Biochemist: The target is an extradiol ring-cleavage dioxygenase class III enzyme subunit B domain-containing protein from Actinomycetota.

Target sequence: MADRMPVLYLSHGAPPLADDPTWTRELAGWSADLPRPKAILVVSAHWEEAPLSIGATTTVPLVYDFWGFPERYYRVTYPAPGAPDLAAKVERLLRSTTTPVHRDPTRGLDHGAYVPLVEMFPSADIPVLQVSMPSLDPTELFDLGRKLAPLRDEGVLVIGSGFFTHNLSAMRTGVDGPPPSWSAEFDHWGAETLAAGDVDAVLDFENKAPGASLAHPRTEHFAPLFVALGAQTTGPTPRTVIDGYWFGLAKRSLQLD

Starting minibinder: MKKSEQLKKKLEQIDDLSEEIIEKIAKAFDSGEEDFVEKIRKLLKDNEEAYIKVIFVLHKFLE

Here is the predicted structure of the unmutated complex.
């Protein structure tokens, strides 16, 4: 039987999450249990661009899209090969007479991509491609995921990279401190709703989830989940591989088979 | 309310910051100098976790 790659939703955090040994071990353990992909496609919370854009297909500098953090975070490298063949496949899958697909040949990987990839695939020997989110509309992103689903049969690991709750105001406690109630309530709702297979409720989370406006004052870190759900198409309910909190933010991360 | 006072209220929520350090951060912010982040880094050079928390607060505060 040909291996169909799973789809992942990652809570990638900010660059300092890579200093957390629990998270780095969780990611390394996760990747060890995955089939080895031929290529990786990332949709990151940190790249919104319309029309949909395809990033560099060669190895180019990373996008350090943060400021003020300690110097070591600006010295991270991840010289993964570009994925020109994957880019051509993505263009064919997304081709439309009314919706163009753009190329940005100098756009490197942002931290939503390279931070988890450093931990999951440290050899940097698997081709990686990023594409932008053309909007934050849940239905549009779900449809984007469905269009990308055939890549899973060609050895492509599709990753939506965000953070399950994302409000920087949560940073008042220590790394292992108790989460604020809005973070815990949203996380619990999300876990139960995903376990129930209620994709429609997840897409409508702004109206359905407790604490939604505090968990996601802007929705860009949750939105990559909609791409992941669309790319699954059909299959068992999403499996939680990572849960827990980091500075009170839920780091729930999912495998969709 | 003055922006530095708003910032102080958010910094008070961070467990590892003394009132004295919070006052110094607010003073650096009020200076209006482009190097105020570097001043904060020096104030917290021996407590990197606290510094990272302050940077997170500043990212949101300056949005």
């Amino acid at each position: 039987m040909a291996d169909r790659m799973p789809v992942l939703y990652l809570s990638h955090g900010a660059p300092p999450l890579a200093d957390d040994p629990t998270w780095t071990r969780e990611l390394a353990g996760w990747s060890a249990d995955l089939p080895r992909p031929k290529a990786i496609l990332v949709v990151s919370a940190h790249w919104e661009e319309a029309p949909l854009s395809i990033g560099a297909t060669t190895t180019v500098p990373l996008v350090y899209d943060f400021w003020g953090f300690p110097e070591r975070y600006y010295r991270v490298t991840y010289p993964a090969p570009g994925a020109p063949d994957l880019a051509a496949k993505v263009e064919r899958l997304l081709r439309s007479t009314t919706t163009p697909v753009h190329r940005d040949p100098t756009r490197g990987l942002d931290h939503g991509a390279y931070v988890p990839l450093v931990e999951m695939f440290p050899s940097a020997d698997i081709p990686v491609l990023q594409v932008s989110m053309p909007s934050l509309d849940p239905t549009e992103l779900f449809d984007l995921g469905r269009k990308l689903a055939p890549l899973r049969d060609e050895g492509v690991l599709v990753i939506g990279s965000g953070f399950f709750t994302h409000n920087l105001s949560a940073m008042r406690t220590g790394v292992d401190g108790p989460p604020p109630s809005w973070s815990a309530e949203f996380d619990h709702w999300g876990a139960e709703t995903l376990a129930a297979g209620d994709v429609d409720a997840v897409l409508d989370f702004e109206n359905k989830a407790p604490g939604a406006s505090l968990a996601h004052p802007r929705t860009e870190h949750f939105a990559p989940l909609f791409v992941a759900l669309g790319a699954q198409t059909t299959g068992p309910t999403p499996r939680t591989v990572i849960d827990g909190y980091w500075f009170g933010l839920a780091k729930r991360s999912l495998q969709l088979d | 309310m003055k922006k530095s006072e708003q910032l102080k209220k958010k910094l008070e929520q961070i467990d590892d910051l003394s009132e004295e350090i919070i006052e110094k951060i607010a003073k650096a912010f009020d200076s209006g100098e482009e190097d105020f982040v570097e001043k904060i880094r020096k104030l917290l050079k021996d407590n990197e976790e606290a510094y990272i928390k302050v940077i997170f607060v500043l990212h949101k505060f300056l949005e």

Structural biologist: Every structure and binding effect we discuss is a computational prediction, not a laboratory measurement.

Biochemist: Could Lys53Phe cost the binder some of its grip on the target?

Structural biologist: No, the predicted grip tightens. The starting design has no reliable bound arrangement, whereas Phe53, on the binder's fourth helix, settles against target Met171, Arg172, Thr173 and Phe247. An aromatic ring probably suits the methionine and phenylalanine, and a lysine might be repelled by the arginine. This variant becomes the reference, the design we build on and compare against.

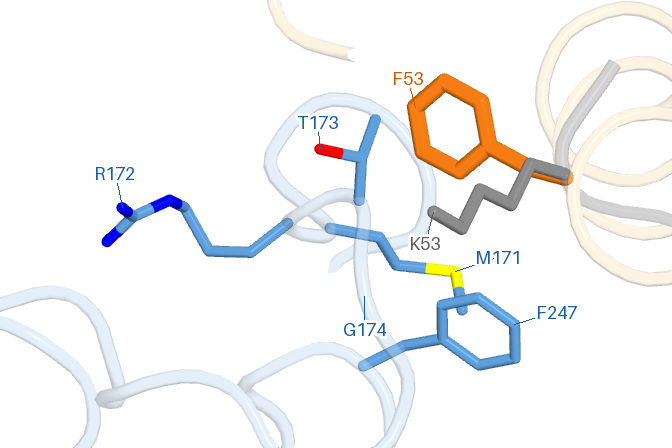
Lys53Phe, with the old side chain gray, the new one orange, and target residues including Met171, Arg172, Thr173 and Phe247 blue. In every panel, a dashed line is a polar contact in that particular model; some don't hold up in repeat predictions, and the text doesn't count them.

Biochemist: After Ile52Met, does the binder hold the target more or less avidly?

Structural biologist: Less avidly, the prediction suggests. Methionine keeps isoleucine's contacts with target Pro16, Phe69 and Pro70 and also reaches Tyr73. Contacts form elsewhere too, but binder Glu49 loses its packing and hydrogen bond with target Val175. The longer side chain may nudge the helix out of place. Ile52 stays.

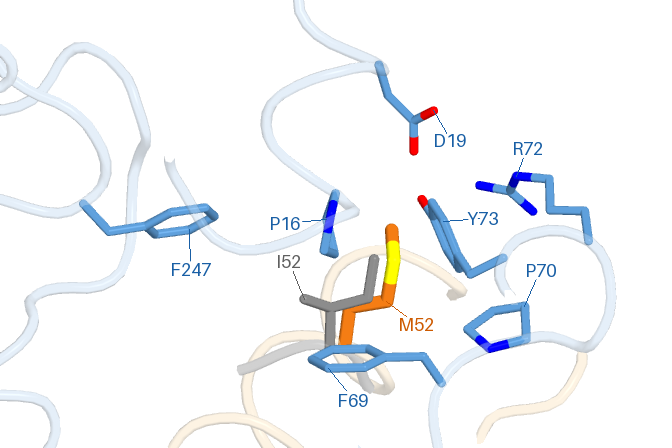
Ile52Met beside target Pro16, Phe69, Pro70 and Tyr73.

Biochemist: Compare the Glu48Asp variant with the reference: which binds more tightly?

Structural biologist: The reference, by a wide predicted margin. Glu48, on the fourth helix, rests against target Pro70 and forms a salt bridge with Arg72, despite the like charge of target Asp19 nearby. With aspartate, the binder cannot be placed with confidence. The charge is unchanged, so the shorter reach is probably responsible.

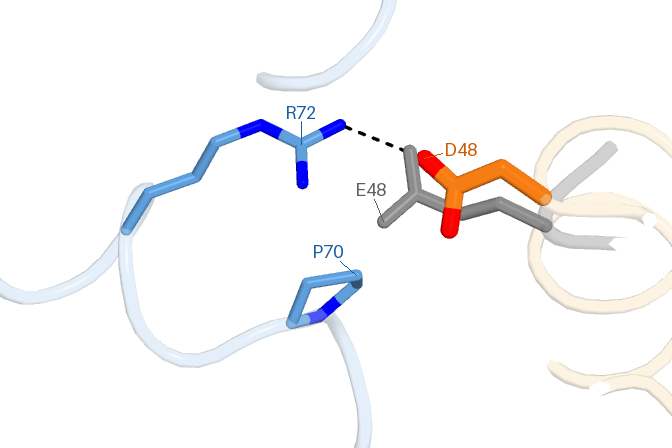
Glu48Asp with target Pro70 and Arg72.

Biochemist: Does combining Ile14Thr, Ile55Trp and Phe56Val compromise binding?

Structural biologist: Yes, predicted binding suffers severely, and no convincing complex emerges. In the reference, the binder's loop residue Ile14 touches target Thr173. On the fourth helix, Ile55 meets target Gly68 and Phe69, while Phe56 meets target Ala14, Phe69, Met171 and Trp246. Tryptophan might crowd its site and valine leave a gap, but no substitution can be blamed individually.

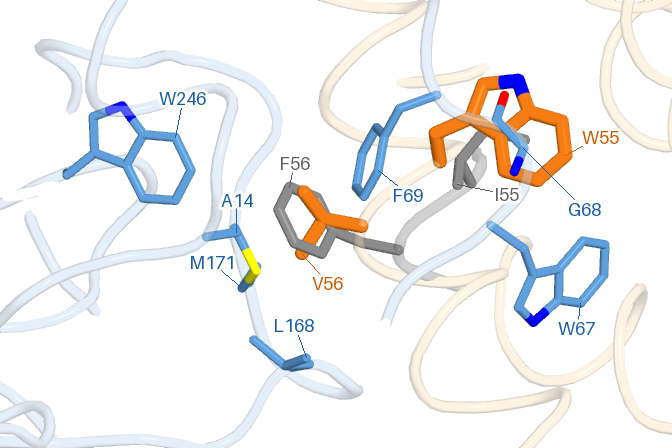
Phe56Val and Ile55Trp among target Trp67, Gly68, Phe69, Met171 and Trp246.

Biochemist: My colleague thinks the Ile55Gln variant binds more poorly than the reference. Is that true?

Structural biologist: Yes, it is predicted to bind far more poorly, with no dependable binding position. Isoleucine lies against target Gly68 and Phe69, and glutamine there would probably bury a polar amide without suitable hydrogen-bond partners.

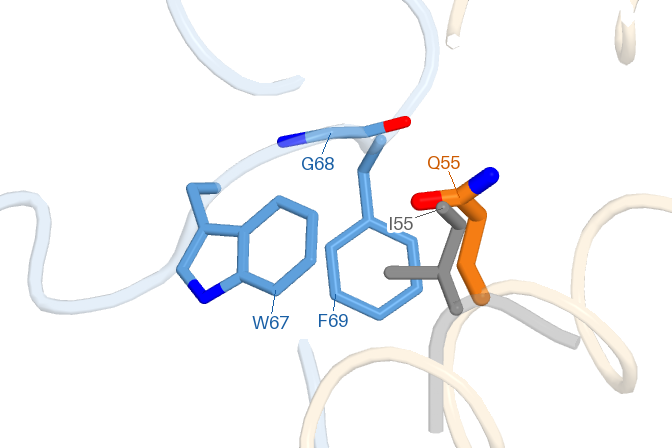
Ile55Gln next to target Trp67, Gly68 and Phe69.

Biochemist: Could Leu62Phe loosen the binder's grip?

Structural biologist: No, the modelled grip stays about as before. Near the end of the fourth helix, either side chain leans on target Trp67, so the ring apparently offers little beyond leucine's hydrophobic surface. The reference keeps Leu62.

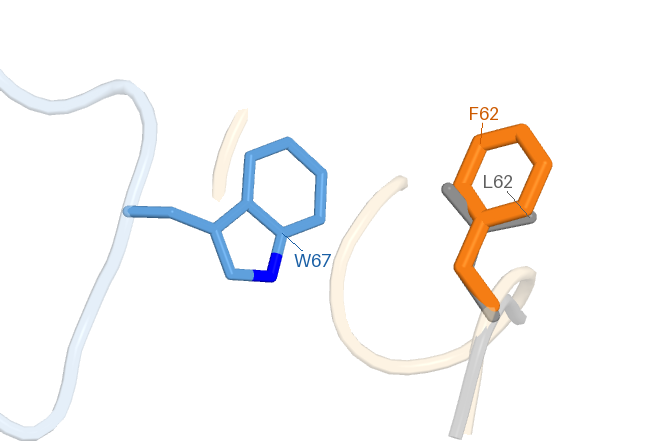
Leu62Phe beside target Trp67.

Biochemist: With Tyr51Leu, is binding more or less avid?

Structural biologist: Far less avid, as computed. Tyr51, on the fourth helix, contacts target Gly68 and Pro70 and hydrogen-bonds to the Gly68 backbone. With leucine, the binder's placement becomes uncertain. Leucine lacks both the ring and the hydroxyl, and either loss could matter.

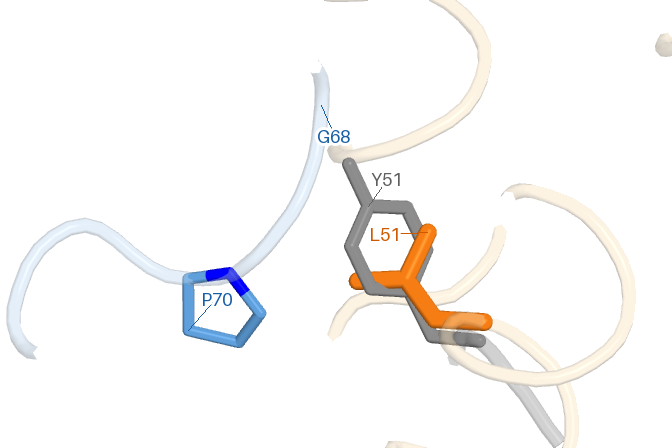
Tyr51Leu with target Gly68 and Pro70.

Biochemist: Between the Phe56Leu variant and the reference, which binds more tightly?

Structural biologist: The variant, and the predicted gain is large. Leucine retains contact with target Phe69, Met171 and Trp246 and trades Ala14 for Phe247. Binder Ile55 now reaches target Trp67, and binder Lys60 reaches target Leu168. Binder Ile52 leaves target Phe69, but binder Glu48 no longer sits near the like charge of target Asp19. A smaller hydrophobic residue may let the helix seat better. This is the new reference.

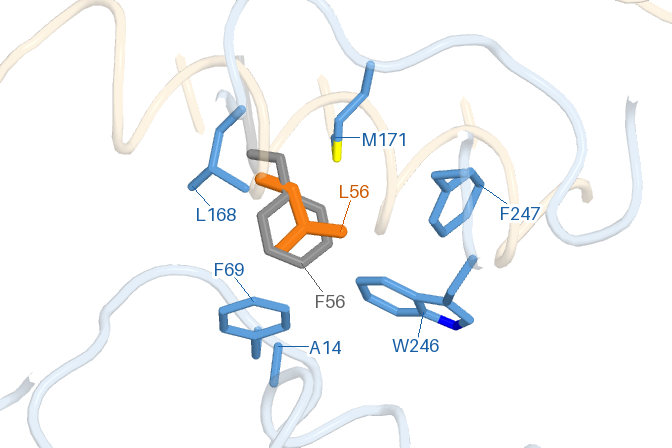
Phe56Leu among target Ala14, Phe69, Met171, Trp246 and Phe247.

Biochemist: Does Leu62Lys compromise binding relative to that reference?

Structural biologist: Yes, it is expected to weaken binding. Lysine still lies against target Trp67, which binder Val37 now touches too, but binder Glu48 is again close to target Asp19. Since leucine and phenylalanine fare alike here, I infer that the tryptophan suits a nonpolar neighbour. Leu62 remains.

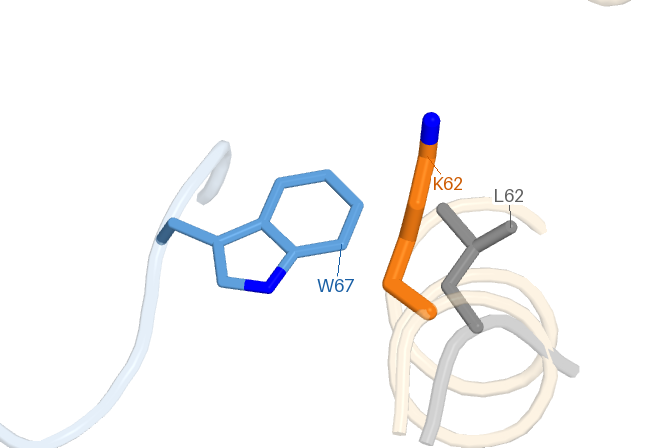
Leu62Lys beside target Trp67.

Biochemist: Is my colleague right that a variant with Glu48Pro, Glu49Lys and Val57Phe binds more poorly?

Structural biologist: Yes, much more poorly in the prediction. All three sit on the fourth helix. Pro48 gives up the salt bridge to target Arg72 and the contact with Pro70, and may distort the helix. Lys49 keeps target Val175 but loses Phe247. Phe57 meets target Ser169, where valine only grazed Leu168 and Met171. Elsewhere, binder Ile52 and His59 gain interactions while Lys10 and Lys60 lose some. Given Glu48Asp, I suspect position 48, though the effects cannot be separated.

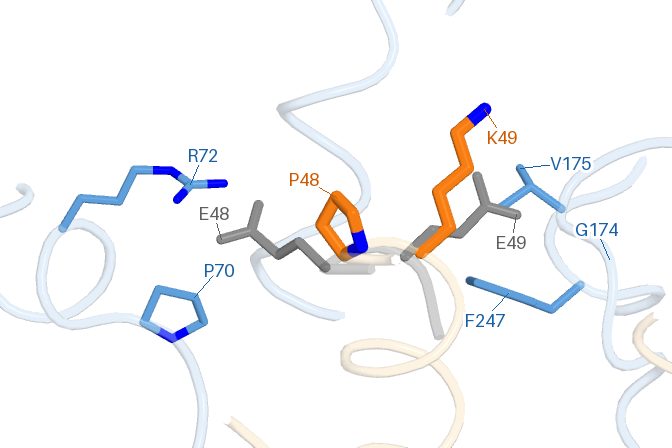
Glu49Lys and Glu48Pro near target Pro70, Arg72, Val175 and Phe247.

Biochemist: Could Phe29Val, Val57Tyr and Lys60Tyr together cost the binder some grip?

Structural biologist: No, the computed grip tightens. Tyr57 rests on target Ser169, and Tyr60 covers target Leu168 and Ser169 as lysine did. Position 29, on the second helix, makes no lasting target contact either way. Target Trp67 also gains packing from binder Val37 and a hydrogen bond from binder His59. The tyrosines may fit this target loop better, but the credit belongs to the set, and all three enter the reference.

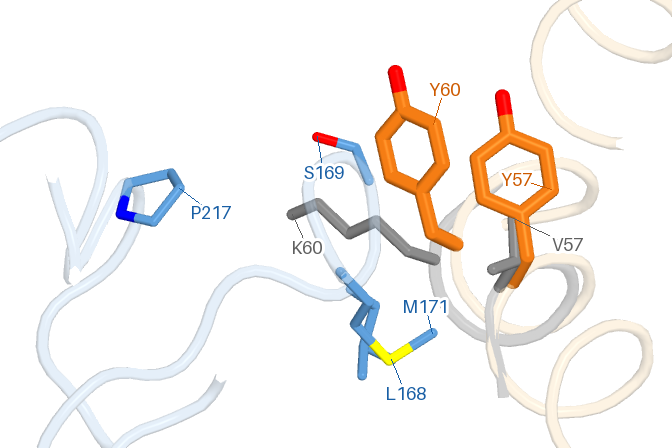
Lys60Tyr and Val57Tyr with target Leu168, Ser169 and Met171.

Biochemist: After Lys10Arg, Glu33Asp and Glu63Gly, does the binder bind more or less avidly?

Structural biologist: Apparently neither; predicted binding looks unchanged. On the first helix, Arg10 preserves lysine's hydrogen bonds to the backbone of target Ser169 and Met171 and adds contact with Thr173. The backbone of terminal Gly63 hydrogen-bonds to target Trp67, whereas glutamate had no stable partner. Loop position 33 stays out of contact. The added contacts bring no evident benefit, and the reference stands.

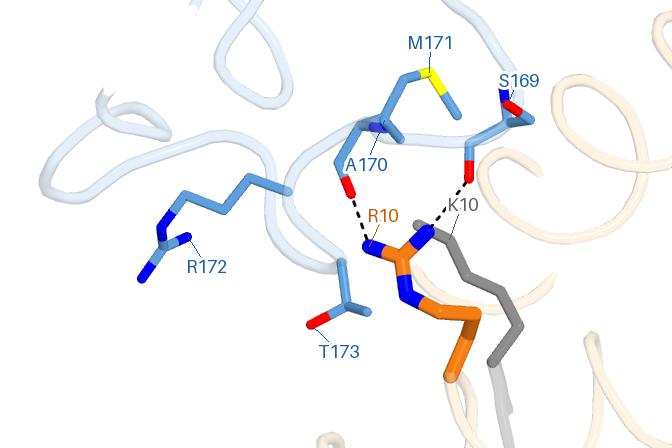
Lys10Arg alongside target Ser169, Met171 and Thr173.

Biochemist: Set the Ala26Tyr variant against the reference: which binds more tightly?

Structural biologist: Neither; they look equivalent as modelled. This second-helix position does not engage the target with either residue, so the ring presumably has nothing to bind. Ala26 is retained.

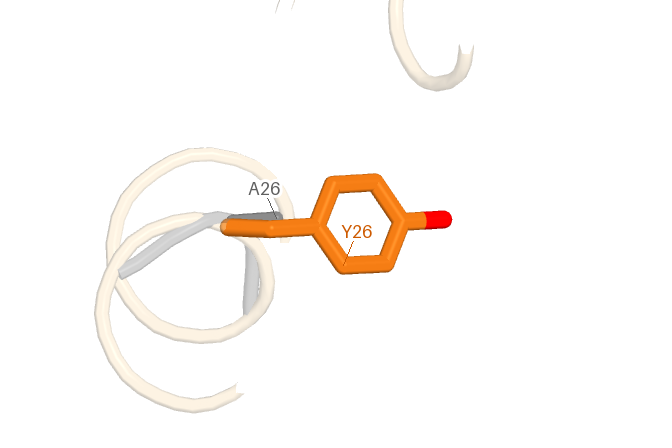
Ala26Tyr, with no target residue close enough to draw.

Biochemist: Does Glu33Asp alone compromise binding?

Structural biologist: No, it roughly matches the reference in predicted binding. Shortening this loop side chain preserves its charge, and neither version holds on to the target. Glu33 stays.

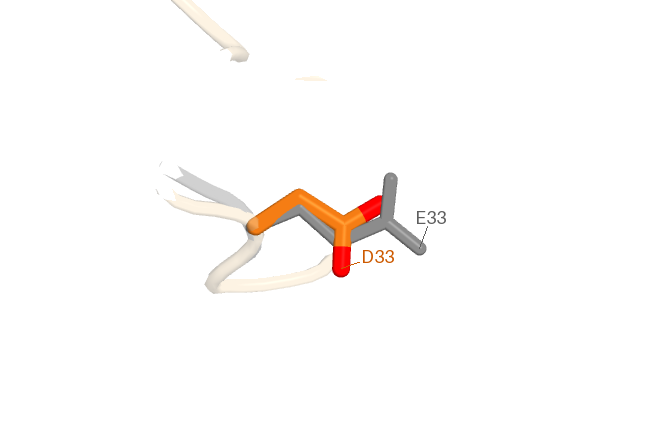
Glu33Asp, with no target residue near enough to show.

Biochemist: My colleague suspects the Ser31Asn variant binds more poorly than the reference. Does it?

Structural biologist: No, predicted binding is comparable. One small polar residue replaces another on the second helix, neither in steady contact with the target. The substitution is not carried forward.

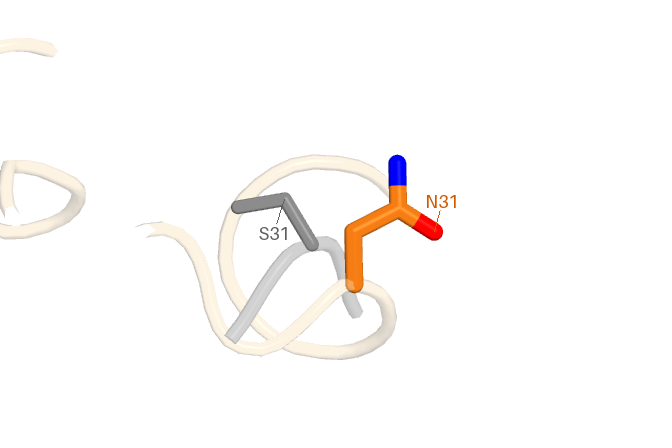
Ser31Asn, with no target residue within drawing range.

Biochemist: Which design comes out best overall?

Structural biologist: The one carrying Phe29Val, Lys53Phe, Phe56Leu, Val57Tyr and Lys60Tyr. It is predicted to bind far better than the starting design, with a confidently modelled interface.

Its sequence: MKKSEQLKKKLEQIDDLSEEIIEKIAKAVDSGEEDFVEKIRKLLKDNEEAYIFVILYLHYFLE

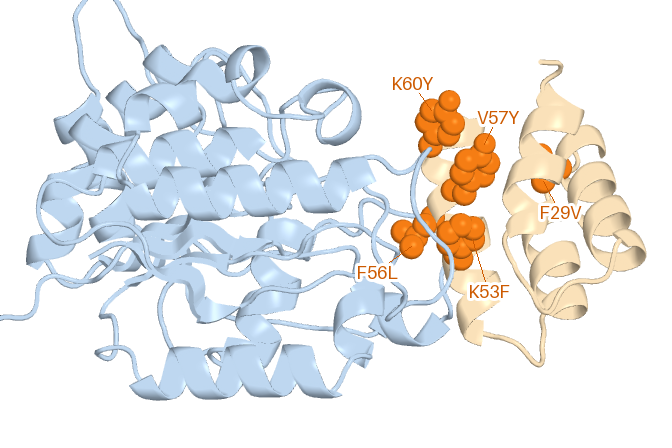
The final complex, with the target pale blue, the binder pale orange, and side chains that differ from the start as orange spheres.

Biochemist: So what does this target want from a binder?

Structural biologist: The predictions favor a helix laying a largely hydrophobic face across the target's loops. That means phenylalanine at binder position 53 against target Met171 and Phe247, leucine rather than phenylalanine at 56 beside target Phe69 and Trp246, and isoleucines at 52 and 55. At 62, leucine or phenylalanine suits target Trp67. Tyrosines at 57 and 60 are supported only as a set with Val29.

They also favor well-placed polar groups: binder Glu48 reaching target Arg72, and binder Tyr51 bonding to the backbone of target Gly68. Binder Glu49, and lysine or arginine at 10, supply further hydrogen bonds to the target backbone.

They argue against a shorter acid at binder position 48, leucine at 51, methionine at 52, glutamine at 55, and lysine at 53 or 62. The substitutions away from the interface at 26, 31 and 33 make little predicted difference, and extra contacts alone do not guarantee tighter predicted binding.